The target is a bacterial YbjN domain-containing protein: MLTFQRRVLIIVMNRFSRGESLMRGGKTLLGLFEDFLREQNWEWERVEGHNALRFAFKGDNGSWLCFVAAREEENQIVFYSVLEENVPEHKRIAMAELLTRANYGLVFGNFEMDFEDGELRFKTSLDGGDGEISPESIKPLLFGNILVMDKYLPGVHSLLHTDIAPKDALKLVETDENNEY

The starting binder is a nanobody, numbered sequentially along its chain: QVQLVESGGGLVQAGGSLRLSCAASRRASDINVMAWFRQAPGKEREFVAKIKTLTGRTTYGDSVKGRFTISRDNAEYLVYLQMDSLKPEDTAVYYCAAATEDPSVSLVSDFDYWGQGTQVTVSS

Backbone model:
């Protein structure tokens, strides 16, 4: 049985070790992501008041906002693809079915929706634990996210803007081999 | 550690307006949600409004929707609650709260940090 004090001790030890390295000019988790975006010649903005980045992404099937949030002391980094429009209240139950079906079987990442405001996003994340998150992990964190968001966007949009049932919206995405890239 | 300090409370006549402020003591990147709750005498603490710090998305309690507006000043690390068309039943101690998680349901137990509260009194 892990006690509260044992869990707190482990977290504190990890934070001191990584925090000191990060504070003395070692590459931060957010910095690793900035380096990757710079190599891609993508533009981004730092989010004021947060250890986070944002940028717009234009995929094959639409555009949305992306956010990167780094929790440096916890050695965690999270990537969000966020739908710009909110899911209206009367669509949220149907959308929850679509997203649950889409999530089933995904190896990396998941869709989520806030039932209170209708925010819909795809999340990928890394928890480095006691180790180092390598720069090579940034590419799959980002592309494993935006490619899935782009793939399902037509299904999400069809559910938002028509009376299509969730299963039919999903079939448009998962059985359309002409749109696979 | 995050410390939250509310200000802007006071006495106001029904139909009036008041603006509350909440200052965070740290510029923490770990805070995902800032919120306002209120507690009237003899009642349980009630959700008023929240704002997601990354996206700016807002949610309001039913009793204040359309009258109250939550906003954030990223440069000053402040969260505001603009309260318009105030009613005597809005009389309460108003608390600023913050969460390191991104809770889907705005329960008191979902918030990790709390201010000491500021009194708002609406006279009829």
């Amino acid at each position: 049985m892990l006690t509260f004090q044992r869990r707190v001790l482990i977290i504190v030890m990890n934070r001191f070790s990584r925090g000191e390295s990060l504070m003395r000019g070692g590459k931060t988790l957010l910095g690793l992501f900035e380096d990757f975006l710079r190599e891609q010649n993508w533009e981004w903005e730092r989010v004021e008041g947060h250890n986070a980045l944002r940028f717009a992404f234009k995929g094959d099937n639409g555009s949305w906002l992306c956010f990167v949030a780094a929790r440096e002391e916890e050695n965690q980094i999270v990537f969000y693809s966020v739908l710009e429009e909110n899911v209206p209240e009367h669509k949220r139950i149907a959308m929850a079915e679509l997203l649950t079906r889409a999530n089933y079987g995904l190896v990396f990442g998941n869709f989520e929706m806030d039932f209170e405001d209708g925010e819909l996003r795809f999340k990928t994340s890394l928890d480095g634990g006691d180790g180092e998150i390598s720069p090579e992990s940034i590419k799959p964190l980002l592309f494993g996210n935006i490619l899935v968001m782009d793939k399902y966007l037509p299904g999400v949009h069809s559910l938002l803007h028509t009376d299509i049932a969730p299963k039919d919206a999903l079939k448009l995405v998962e059985t359309d081999e002409n749109n696979e890239y | 550690q995050v410390q939250l300090v509310e200000s802007g409370g006071g006495l106001v006549q029904a139909g009036g307006s008041l603006r509350l402020s909440c200052a965070a003591s740290r510029r923490a990147s770990d805070i995902n949600v800032m919120a306002w709750f209120r507690q009237a005498p003899g009642k349980e603490r009630e959700f008023v409004a929240k704002i997601k710090t990354l996206t700016g998305r807002t949610t309001y309690g039913d009793s204040v929707k359309g009258r109250f507006t939550i906003s954030r000043d990223n440069a000053e690390y402040l969260v505001y609650l603009q309260m318009d068309s105030l009613k005597p039943e809005d009389t309460a101690v108003y608390y600023c709260a913050a969460a390191t998680e991104d809770p889907s349901v705005s329960l008191v137990s979902d918030f990790d940090y709390w201010g000491q509260g500021t009194q708002v009194t609406v006279s009829s």

All structures and binding outcomes here are computed predictions, not measurements.

Q: S29A: keep or toss, binding-wise?

A: Either. Predicted binding is about the same, so the starting design remains the baseline. In the binder's CDR1 loop, S29 rests against target H50, whereas alanine only grazes G49 and H50. That packing seems to contribute little.

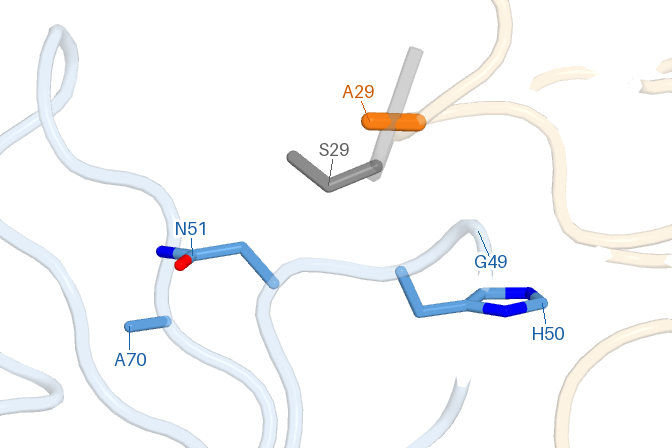
S29A beside target G49, H50 and N51, with the old side chain gray, the new one orange and target residues blue. Throughout, dashed lines are the polar contacts of just the one model drawn; some don't hold up in repeat predictions, and the text doesn't count them.

Q: What's the verdict on S29G/L54M?

A: Neutral. Modelled binding is essentially unchanged, and the baseline stays. Glycine only brushes the target loop around H50. In CDR2, L54 lies against target V47 and H50, while methionine lies against H50 and F67, perhaps trading one hydrophobic contact for another.

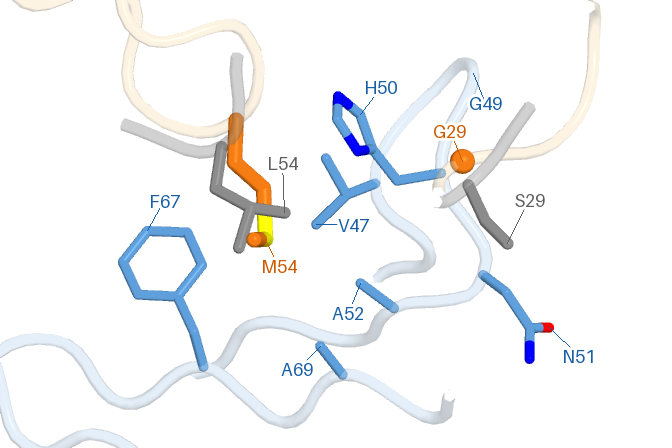
S29G/L54M with target V47, G49, H50, N51 and F67.

Q: Does K50S favour binding or disfavour it?

A: Disfavours it, in the prediction, so lysine stays. K50 in CDR2 forms salt bridges with target D114 and E116, while the short, neutral serine finds no lasting partner. This acidic patch appears to reward a positive charge that can reach it.

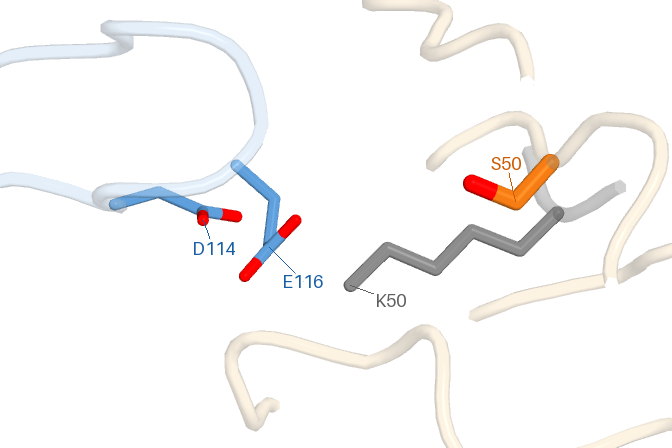
K50S with target D114 and E116.

Q: Is the V105Y variant an improvement over the baseline?

A: No, predicted binding is on par, and the mutation is set aside. Valine and tyrosine at this CDR3 position both merely skim target E116. Binder K50 loses its salt bridge to target D114, but binder D102 also stops crowding that same acid, so the effects may cancel.

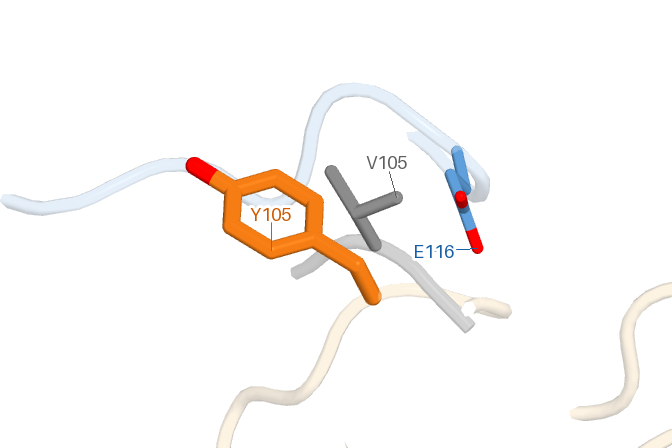
V105Y with target E116.

Q: D30R/R57Y: keep or toss?

A: Toss; predicted binding is far worse. In the baseline, CDR1's D30 sits near a like charge, target E74. CDR2's R57 forms a salt bridge with target E119 and hydrogen bonds with N86 and the backbone of L83 and E84. The variant cannot be placed reliably, so its contacts are unknown. Losing the arginine's network is a plausible cause, though neither mutation is tested alone.

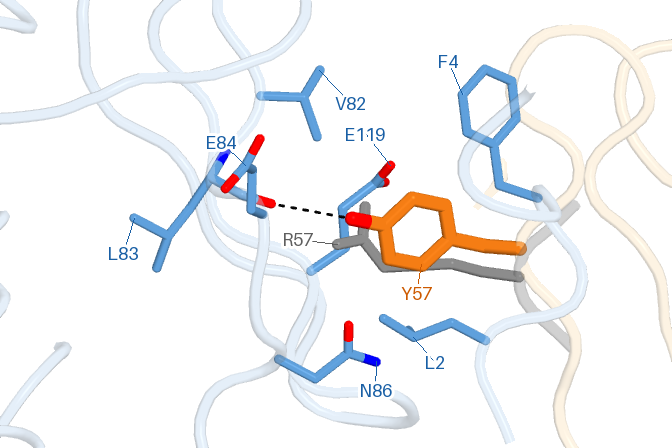
R57Y with target L83, E84, N86 and E119.

Q: What's the verdict on L54Y/S104N?

A: Unfavourable, with weaker predicted binding, so both are dropped. Binder L54 nestles against target V47 and H50, while S104 in CDR3 lightly touches target D114, F115 and E116. How the variant sits is uncertain. Tyrosine may be too bulky for the leucine's place, but the asparagine could also be responsible.

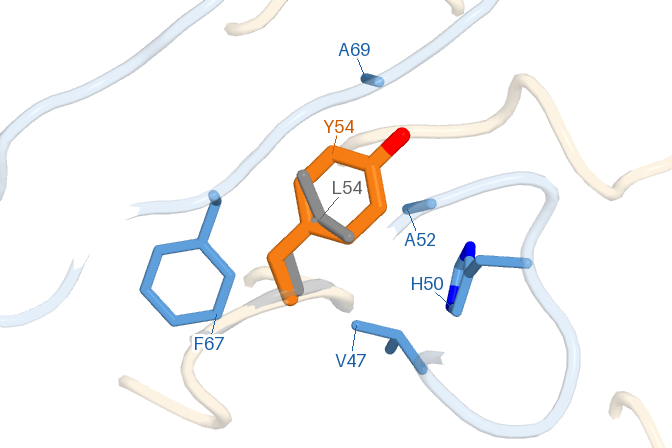
L54Y with target V47, H50, A52 and F67.

Q: Does N32Y/S104K favour binding or disfavour it?

A: Favours it, as modelled, and the pair joins the baseline. N32 in CDR1 has no stable contact, whereas tyrosine reaches target H50 and packs against it. Binder K104 only grazes target E116, though its charge suits the acidic surroundings.

Elsewhere, binder S29 gains a backbone hydrogen bond to target H50, binder S106 loses one to target E116, and binder D102 no longer crowds target D114. Both the aromatic packing and the added charge could help, and the trial cannot separate them.

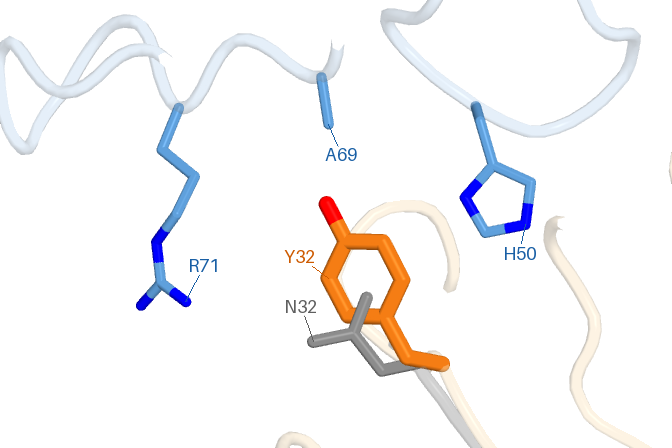
N32Y with target H50, A69 and R71.

Q: Is the T55S variant an improvement over the baseline?

A: No, computed binding is on par, and threonine stays. T55 in CDR2 leans on target F67 and hydrogen-bonds to E119. Serine, a methyl group smaller, keeps just a glancing contact with E119, which suggests that these interactions are dispensable.

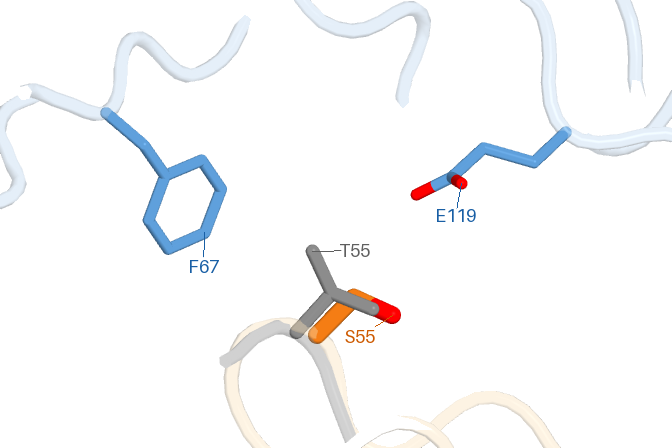
T55S with target F67 and E119.

Q: L54I/T55E: keep or toss, binding-wise?

A: Toss; binding is predicted to worsen. Isoleucine retains the leucine's current contacts with target V47, H50 and F67 and adds A52. Glutamate still touches F67 and gains a salt bridge to target R121, but it replaces the threonine's hydrogen bond to E119 with a close approach of like charges. Binder R57 also loses its hydrogen bond to the target E84 backbone. Repulsion may outweigh the gains, although the isoleucine could share the blame.

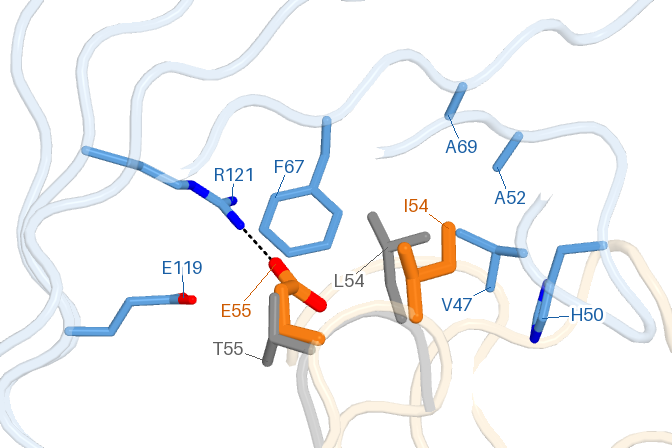
L54I/T55E with target V47, H50, A52, F67, E119 and R121.

Q: What's the verdict on K52R/V105K?

A: Unfavourable, with far weaker predicted binding, so neither is kept. K52 in CDR2 forms salt bridges with target D114, D117 and E119, while binder V105 hardly meets target E116. No dependable arrangement emerges for the variant. Arginine preserves the charge, but its broader tip may fit poorly among the acids. An effect of V105K cannot be excluded.

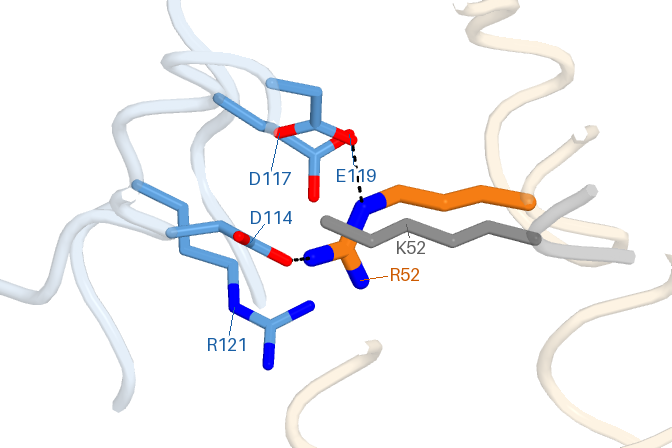
K52R with target D114, D117, E119 and R121.

Q: Does K52H favour binding or disfavour it?

A: Strongly disfavours it, in the prediction, so lysine stays. The variant's position on the target is unresolved, and here a single mutation is responsible. Histidine is shorter and mostly uncharged at neutral pH, so it probably cannot replace the lysine's salt bridges to target D114, D117 and E119.

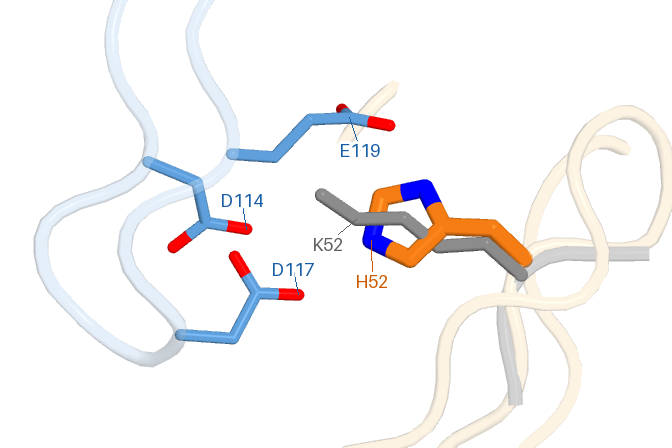
K52H with target D114, D117 and E119.

Q: Is the T53S variant an improvement over the baseline?

A: Yes, predicted binding improves, and the mutation is carried forward. At this CDR2 position, serine keeps the threonine's hydrogen bond to target H50 and also packs against it. Binder R57 now touches target D117, and framework Y77 hydrogen-bonds to the target G49 backbone, while binder L54 loses contact with H50. Removing a methyl group may let the loop settle more comfortably.

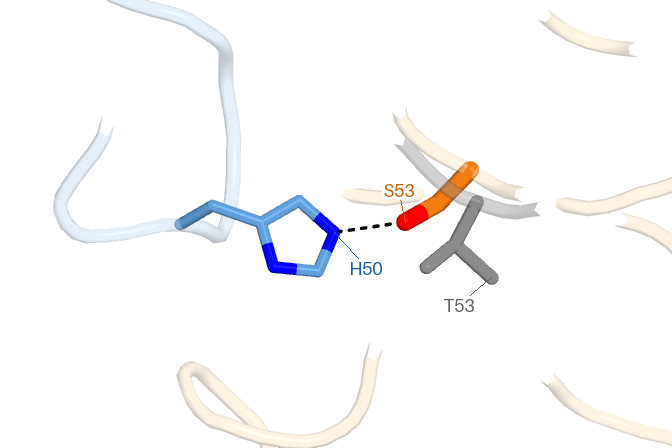
T53S with target H50.

Q: L54E/T58A: keep or toss?

A: Toss; modelled binding worsens sharply. Binder L54 rests on target V47 and F67, while T58 in CDR2 only skims target D117. The variant has no trustworthy placement from which to read contacts. Putting a charge against a hydrophobic patch is the likelier problem, but this trial does not isolate it.

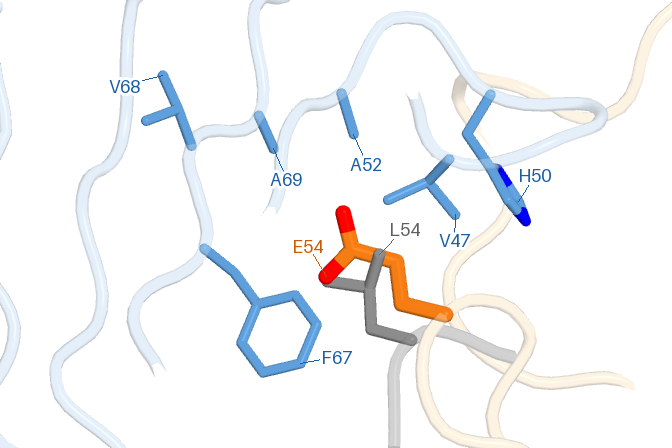
L54E laid onto the earlier design's pose, with target V47, H50, A52 and F67.

Q: What's the verdict on V105L?

A: Favourable: predicted binding improves, and leucine enters the baseline. Like valine, it only brushes target E116, so its own contacts don't explain the gain. Binder Y32 picks up packing against target A69, which may point to an indirect effect.

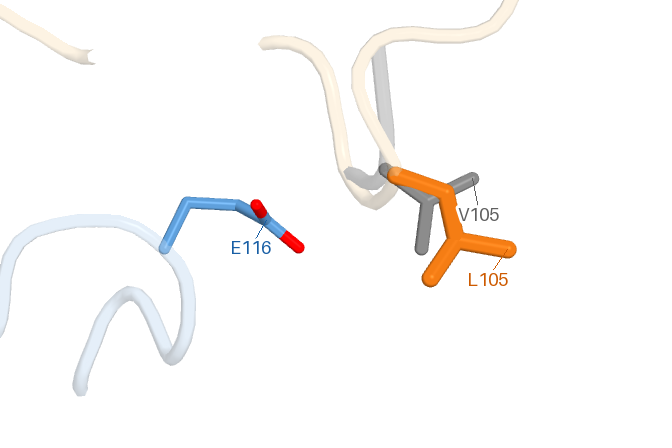
V105L with target E116.

Q: Does V108P favour binding or disfavour it?

A: Neither, it seems. Computed binding is about the same, and the baseline stands. Neither valine nor proline at this CDR3 position holds a contact with the target. Binder R57 loses its packing against target D117 at no evident cost.

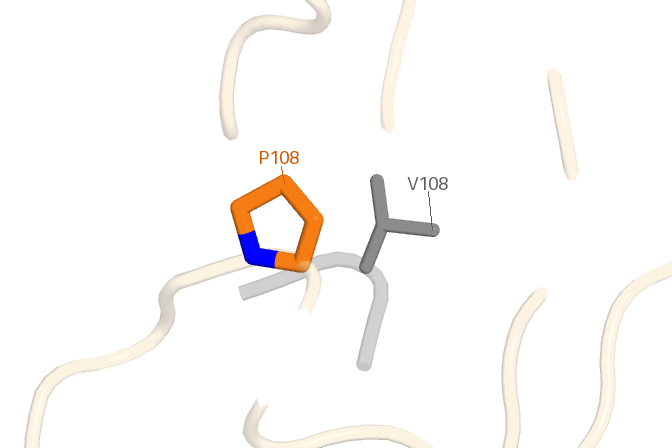
V108P, with no target residue close enough to be drawn.

The best design overall carries N32Y/T53S/S104K/V105L and is predicted to bind far better than the starting nanobody, with a confidently modelled interface: QVQLVESGGGLVQAGGSLRLSCAASRRASDIYVMAWFRQAPGKEREFVAKIKSLTGRTTYGDSVKGRFTISRDNAEYLVYLQMDSLKPEDTAVYYCAAATEDPKLSLVSDFDYWGQGTQVTVSS

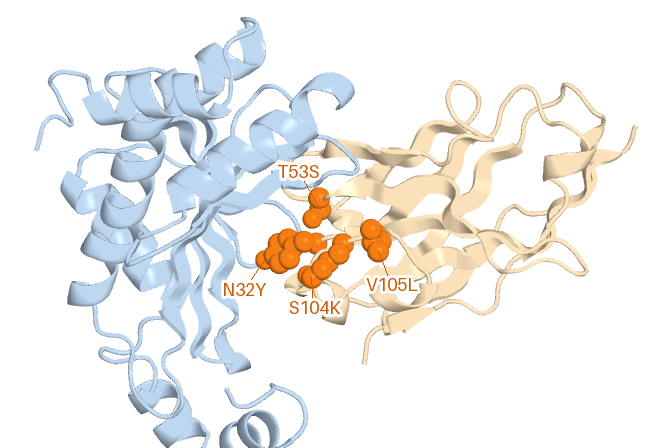
The final complex, with the target pale blue, the binder pale orange and the N32Y/T53S/S104K/V105L side chains as orange spheres.

Against this target, the predictions favour long, positively charged side chains facing the acidic patch. Binder K52 pairs with target D114, D117 and E119, and binder K50 with D114. The single mutations K52H and K50S both weaken predicted binding. Binder R57 links target E119 to the loop from L83 to N86 and also looks worth preserving, though that evidence comes from a double mutation.

On the rest of the site, the predictions favour close packing. That means a medium-sized hydrophobic residue such as leucine at binder position 54 against target V47 and F67, and a small hydrogen-bonding serine at 53 beside target H50. Tyrosine at binder position 32 covers target H50 and A69, with its benefit seen only alongside S104K. Leucine is preferred at binder position 105 for reasons that remain unclear, while positions 29, 55 and 108 tolerate the small, uncharged replacements tried.

The predictions argue chiefly against removing the positive charges in CDR2, and even swapping its K52 for arginine may not be safe. With less certainty, since these mutations come in pairs, they also argue against a charged or bulky aromatic residue at binder position 54, and against an acid at 55 next to target E119.